Student: What is the starting design, and how does it sit on the target?

Tutor: It is a 92-residue minibinder against a DUF4431 domain-containing protein from the Telluria group. All structures and changes in binding here are computed, and none is confirmed by measurement.

Student: The target sequence is: MRKFMRVLIVGLFCLCTSAKSSELSDVSMVQLISNPQQYDGKPIRLIAFLNLEFEGNALYLHREDFDKSILSNAVWISLDDQQLRASRKLSKGYVLVEGIFNAKDRGHFGMFSGSIERVTRLQSWERKKK

The starting binder is: NEKEKIIEEIIEFLREVKKKYKGKEPPEEVVEAARSLLKQMNEKSLKDYLEMLKEIYEEGGIDGLKELYEYYKEKAEKGWPKEAYAPLEILQ

This is the structural model for those sequences.
Amino acid sequence: MRKFMRVLIVGLFCLCTSAKSSELSDVSMVQLISNPQQYDGKPIRLIAFLNLEFEGNALYLHREDFDKSILSNAVWISLDDQQLRASRKLSKGYVLVEGIFNAKDRGHFGMFSGSIERVTRLQSWERKKK
Amino acid sequence: NEKEKIIEEIIEFLREVKKKYKGKEPPEEVVEAARSLLKQMNEKSLKDYLEMLKEIYEEGGIDGLKELYEYYKEKAEKGWPKEAYAPLEILQ
């Protein structure tokens, strides 16, 4: 039984959604790893070095922190399969990230200093060189 | 105690896989070494680890777990925690 009501319910859901995101905090990786409780559960934006690999999707303070496996200077990044496929080319480069910081989720084996989840923006932050 | 229950679930899972694959029990010293390393992990990490092992096994059987072992062993040389690969010694 296809009903006129189903269309109305779908329309109502669309009207109830809010697109406001004016509470984003511009932060650095230093701020996150130094005072994680302050940013726990908050929408944040940062620039960091991205690495994507099996069980090791993370944002590092610096390229050298990734090179030297200084995992405490990094946070996990939670990406679904579609986001991973779309962002694979960004791995091993600097990126701009927007998402929700979770100070309690330290990634697999607890090796990172937190995580960023519900990622809404992930794009290259590499500068072009002459 | 919830943590210890998850540790024993991981060990029992690996014992059952070895029994199914090789028809053997792992040496007790290998099991104790695995238990000691798993105790260094927090409860969330233990849950994630068990879940991953089950998913890998469901998709690729014992060969999937062998590939996981080699991956984490290589990563441990670069600084990743050895708790990821060392319990898989049970399967040897």

Which residues meet?

Tutor: The binder lies across target loops. Its M41, Y49, Y72 and A84 gather around target F109, while L68 and Y71 meet target F54. Binder K75 forms a salt bridge with target E53, and W80 and P81 rest against target M111.

Student: The first variant is M41R, at a binder loop residue touching target F109. What happens?

Tutor: Predicted binding is about the same, so the starting design remains the current lead. Arginine still touches F109, perhaps because its long carbon stem can stand in for methionine.

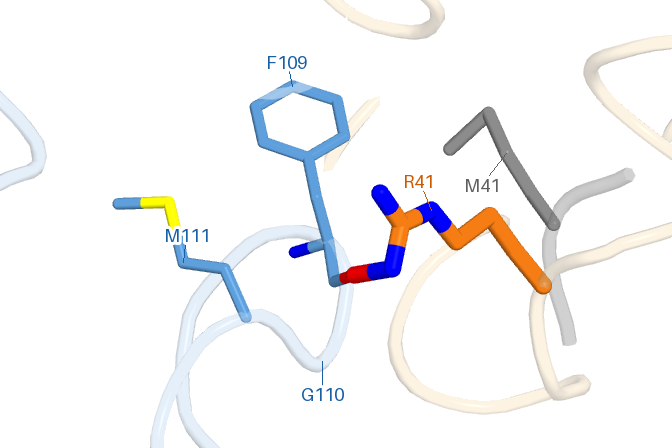
M41R near target F109, G110 and M111, with the old side chain gray, the new one orange and the target's residues blue. In every panel, a dashed line is a polar contact in that particular model; only those that persist from model to model count as bonds in the text.

Student: What about W80N? That loop tryptophan covers target E53, E55, G56 and M111.

Tutor: It is predicted to bind more weakly and is dropped. No reliable pose emerges; a small, polar asparagine probably cannot replace the broad ring.

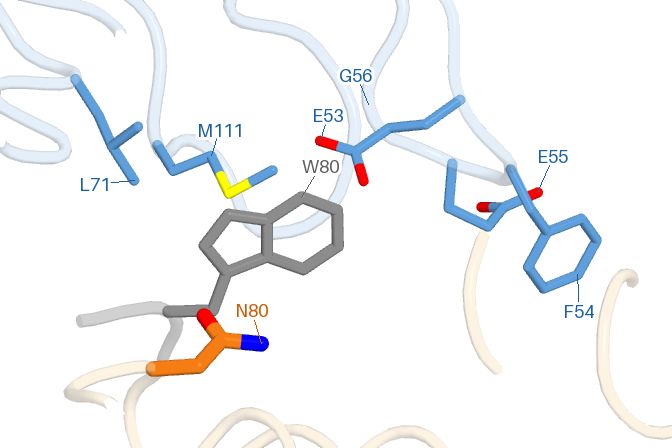
W80N laid onto the earlier pose, near target E53, E55, G56 and M111.

Student: And A84L, in helix 5, where alanine touches target F109?

Tutor: The modelled interface is no better or worse, so alanine stays. Leucine reaches both F109 and target M111, apparently fitting without adding much.

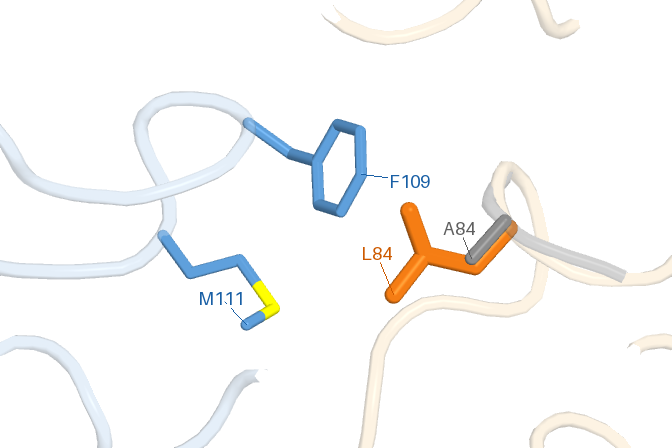
A84L beside target F109 and M111, with the old binder laid onto the new pose.

Student: Next door is E83Y. The glutamate has no steady contact with the target.

Tutor: This variant is predicted to bind more tightly and becomes the current lead. Tyrosine lies against target F109 and hydrogen-bonds to its backbone, a pairing that likely suits an exposed aromatic loop. Binder M52 and Y72 also gain target H108, while Y72 and W80 lose target E55.

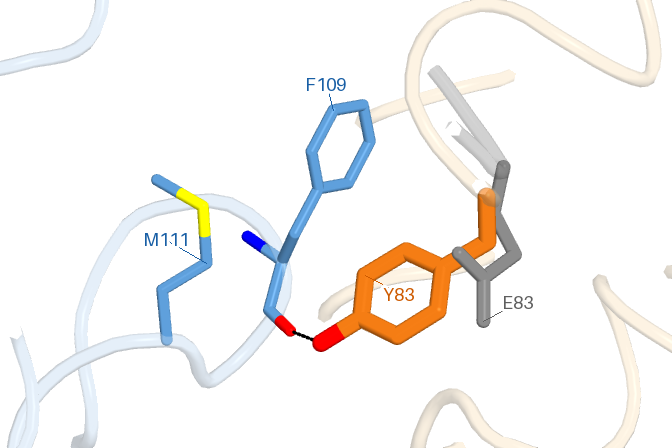
E83Y beside target F109 and M111.

Student: Then M52Q+Y83K? M52, in helix 3, touches target F54, E55 and H108, and Y83 holds F109.

Tutor: The modelled interface deteriorates sharply, with no trustworthy pose, and the lead stands. Both edits put polar groups where nonpolar surface met target rings, so either could be responsible.

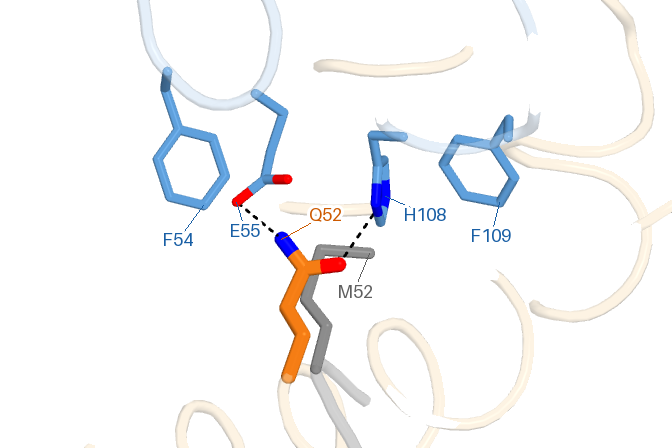
M52Q near target F54, E55, H108 and F109.

Student: How does Y71M+A84W fare? Y71, in helix 4, lies against target F54 and hydrogen-bonds to its backbone and to E53; A84 touches F109.

Tutor: It is predicted to bind far worse, cannot be placed confidently, and is discarded. Methionine lacks tyrosine's hydroxyl, and tryptophan may overfill a spot that tolerated leucine, but the pair does not separate these effects.

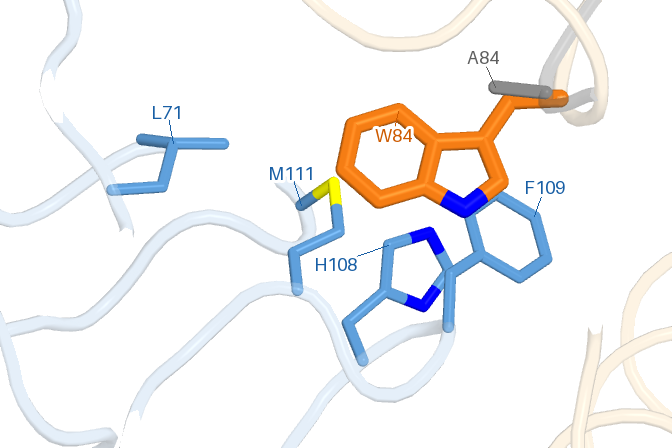
A84W laid onto the earlier pose, near target H108, F109 and M111.

Student: What of S45D+D48H, in helix 3? S45 touches target F109 and hydrogen-bonds to the G110 backbone; D48 has no stable contact.

Tutor: The pair outperforms the current lead in silico and replaces it. D45 touches F109 and bonds to its backbone, while H48 meets target E55 and H108, hydrogen-bonding to E55. Binder K44 gains a salt bridge to target D105, and Y72 returns to E55, though it and M52 lose contact with H108. Exchanging an acid near E55 for a hydrogen-bond donor plausibly contributes.

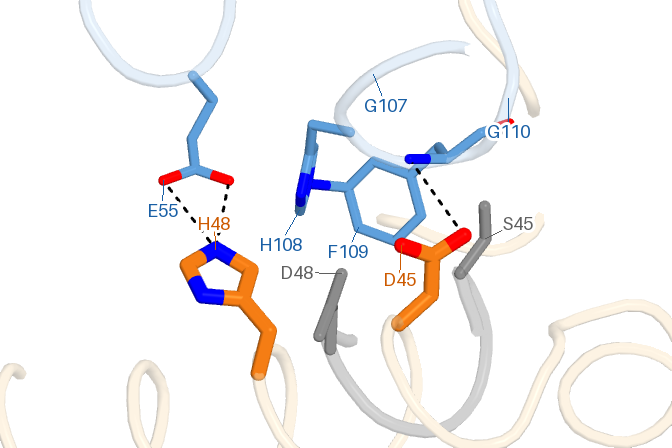
S45D+D48H beside target E55, H108, F109 and G110.

Student: Now L68A+P81L. L68 touches target F54, and P81 touches target M111.

Tutor: These are expected to hurt badly, and neither is kept. The pose becomes uncertain. Alanine may leave a gap beside F54, or losing proline may loosen the binder's loop.

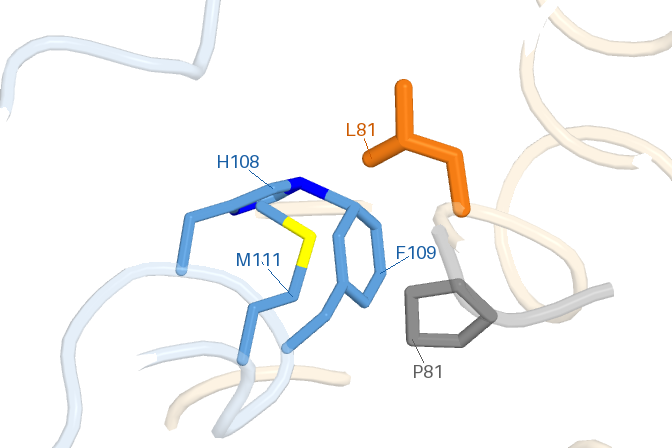
P81L laid onto the earlier pose, near target F109 and M111.

Student: And D45F+G79Y? D45 bonds to the target's F109 backbone, while loop residue G79 only grazes target L71.

Tutor: Predicted binding is much weaker, with no dependable pose, so the lead is unchanged. Either new ring might crowd the interface, and phenylalanine cannot make aspartate's hydrogen bond.

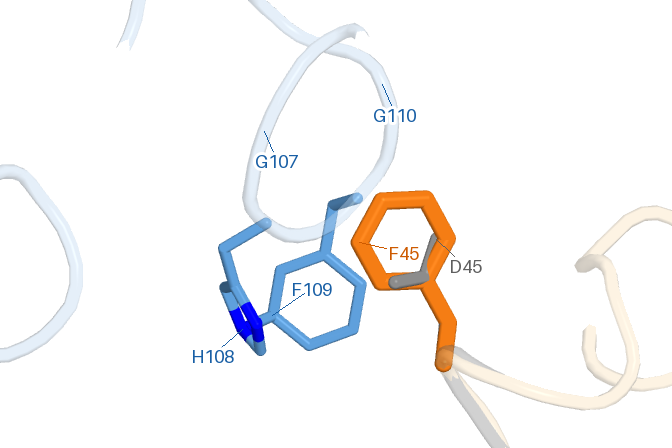
D45F laid onto the earlier pose, near target G107, H108, F109 and G110.

Student: Next is Y72F+K78E, in helix 4. Y72 touches target E55 and F109, hydrogen-bonding to E55; K78 just brushes target S69.

Tutor: The modelled interface improves greatly, making this the current lead. F72 contacts target F54 as well as E55 and F109, while E78 only skims S69 and L71. Binder P81 gains F109, and D45 trades its F109 backbone bond for contact with H108. A plain ring may sit better between the two target phenylalanines, though the charge reversal could matter too.

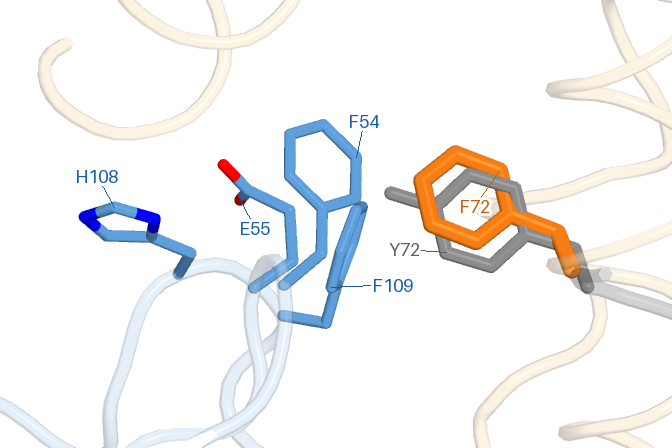
Y72F among target F54, E55, H108 and F109.

Student: What about K75R+E78L? K75 pairs with target E53, and E78 is at the fringe, by S69 and L71.

Tutor: That variant underperforms in silico and is set aside. Arginine keeps the salt bridge and leucine stays peripheral. Binder W80 gains E53, but F72 loses F54, so a shift in the central packing may be the cost.

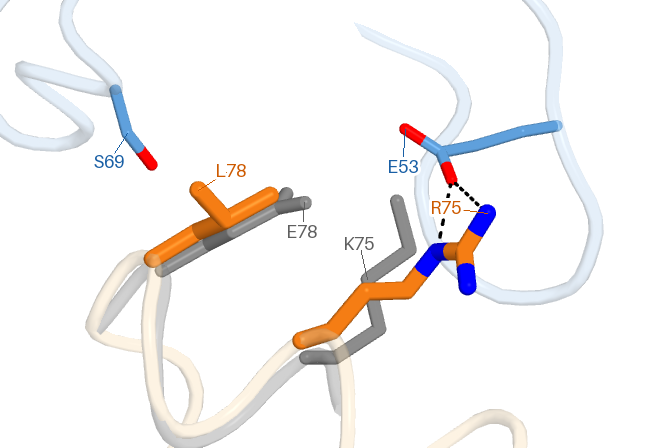
K75R+E78L beside target E53 and S69.

Student: And L68V+G79Q, where L68 meets target F54 and G79 grazes L71?

Tutor: It is predicted to bind worse, so the lead holds. Valine still reaches F54, Q79 touches target S69, and binder D45 moves from H108 to F109 and G110. The contacts give no clear explanation, though valine is shorter and less suited to a helix.

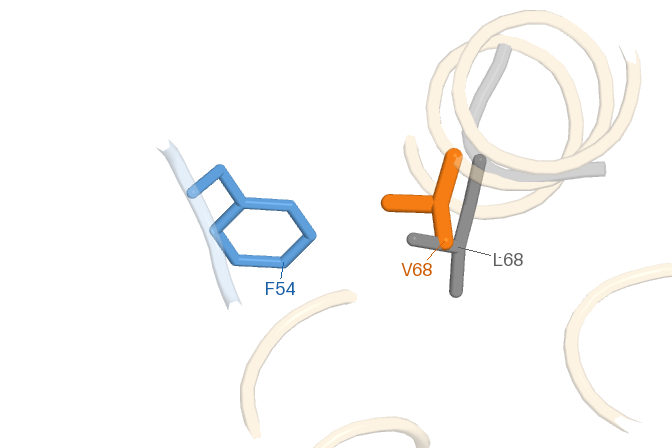
L68V beside target F54.

Student: What does Y71A do alone? The tyrosine still bonds to target E53 and the F54 backbone.

Tutor: It is predicted to bind far more weakly and is rejected. Alanine makes no lasting contact, and binder D45 loses H108. This single edit suggests that Y71 is an anchor, supplying both ring packing and hydrogen bonds.

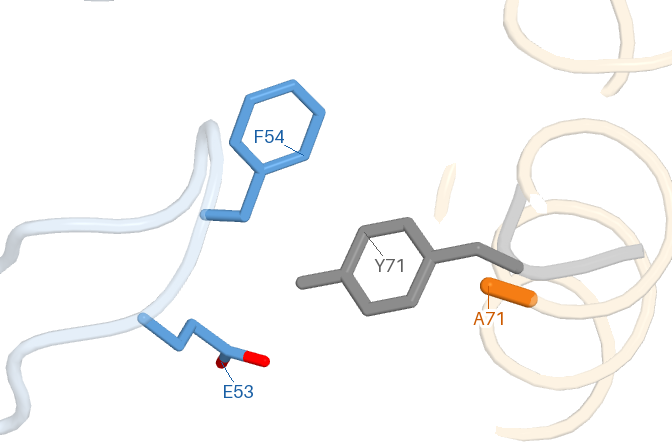
Y71A near target E53 and F54.

Student: Then D45H+Y83F? D45 touches target H108, and Y83 contacts F109 and bonds to its backbone.

Tutor: The modelled interface deteriorates, and both edits are dropped. H45 keeps H108 and bonds to the target's G107 backbone, and W80 gains F109. F83 still touches F109 but has no hydrogen bond, a possible cost that this pair cannot isolate.

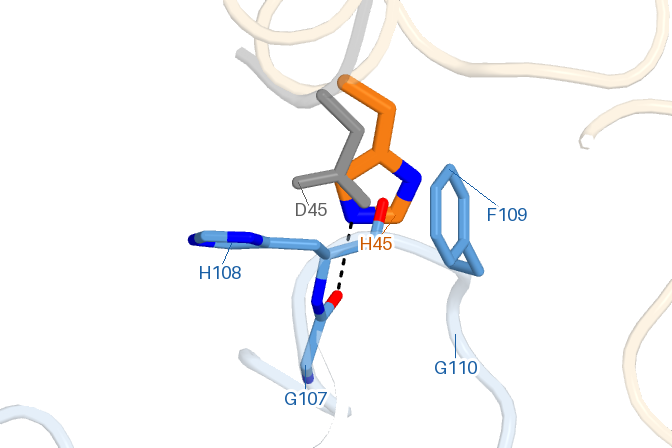
D45H near target G107, H108, F109 and G110.

Student: How about H48D? The histidine now touches and hydrogen-bonds to both target E55 and H108.

Tutor: Restoring aspartate is expected to hurt greatly, so histidine stays. D48 finds no steady partner, and D45 loses H108. Lost bonds and repulsion from E55 are likely causes, which supports a role for H48 in the earlier paired gain.

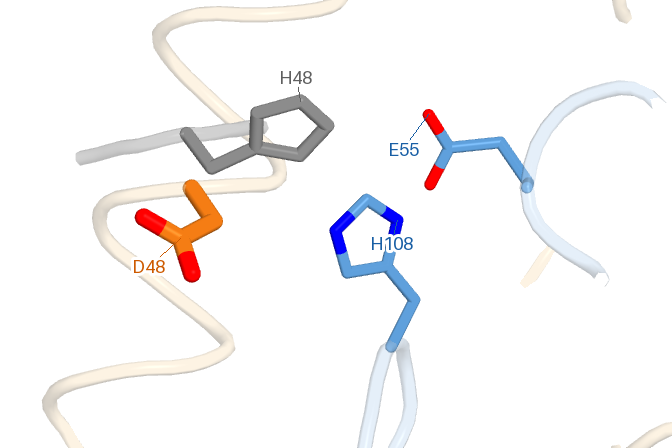
H48D near target E55 and H108.

Student: And D45Y+P81M? D45 touches target H108, while P81 meets F109 and M111.

Tutor: This is predicted to bind much worse and yields no convincing pose. It again combines a large ring at 45 with another edit, and again removes the proline, so blame remains unclear.

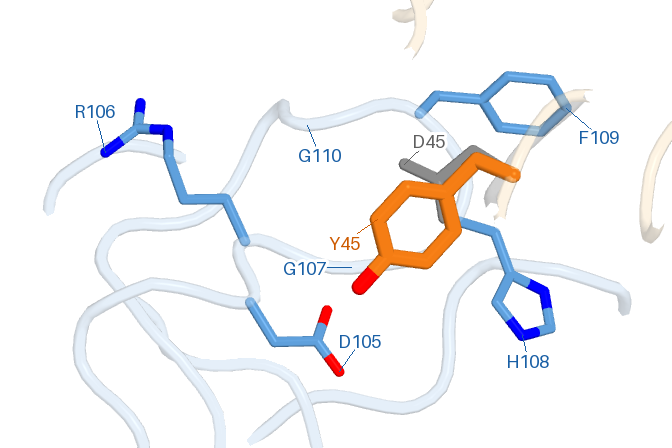
D45Y laid onto the earlier pose, near target G107, H108, F109 and G110.

Student: Which design is best overall?

Tutor: The one carrying S45D+D48H+Y72F+K78E+E83Y, predicted to bind far better than the start, with a confidently modelled interface: NEKEKIIEEIIEFLREVKKKYKGKEPPEEVVEAARSLLKQMNEKDLKHYLEMLKEIYEEGGIDGLKELYEYFKEKAEEGWPKYAYAPLEILQ

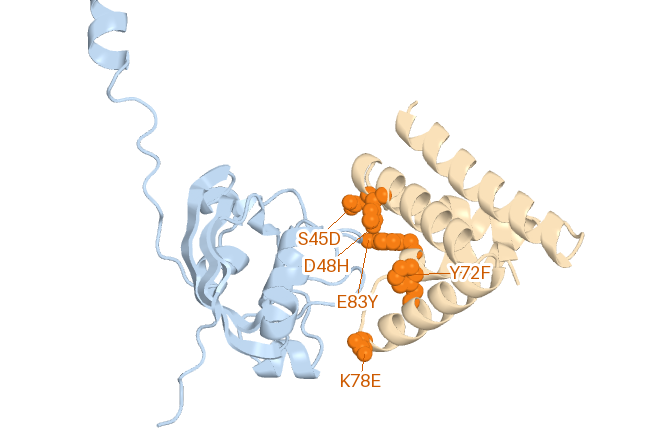
The final complex, with the target pale blue, the binder pale orange and side chains that differ from the start as orange spheres.

Student: So what does this target want from a binder?

Tutor: The predictions favor nonpolar cover for target F54 and F109, bordered by polar partners. On the binder, that means tyrosines at 71 and 83 for packing and backbone hydrogen bonds, histidine at 48 for target E55 and H108, and a broad tryptophan at 80. Phenylalanine at 72, with glutamate at 78, is also favored. Lysines at 44 and 75 pair with target D105 and E53.

They argue against an acid at 48 and against shrinking 71 or 80. Paired edits suggest, less firmly, keeping M52, L68 and P81 and avoiding large rings at 45, 79 and 84. Arginine at 41 and leucine at 84 are tolerated without predicted benefit.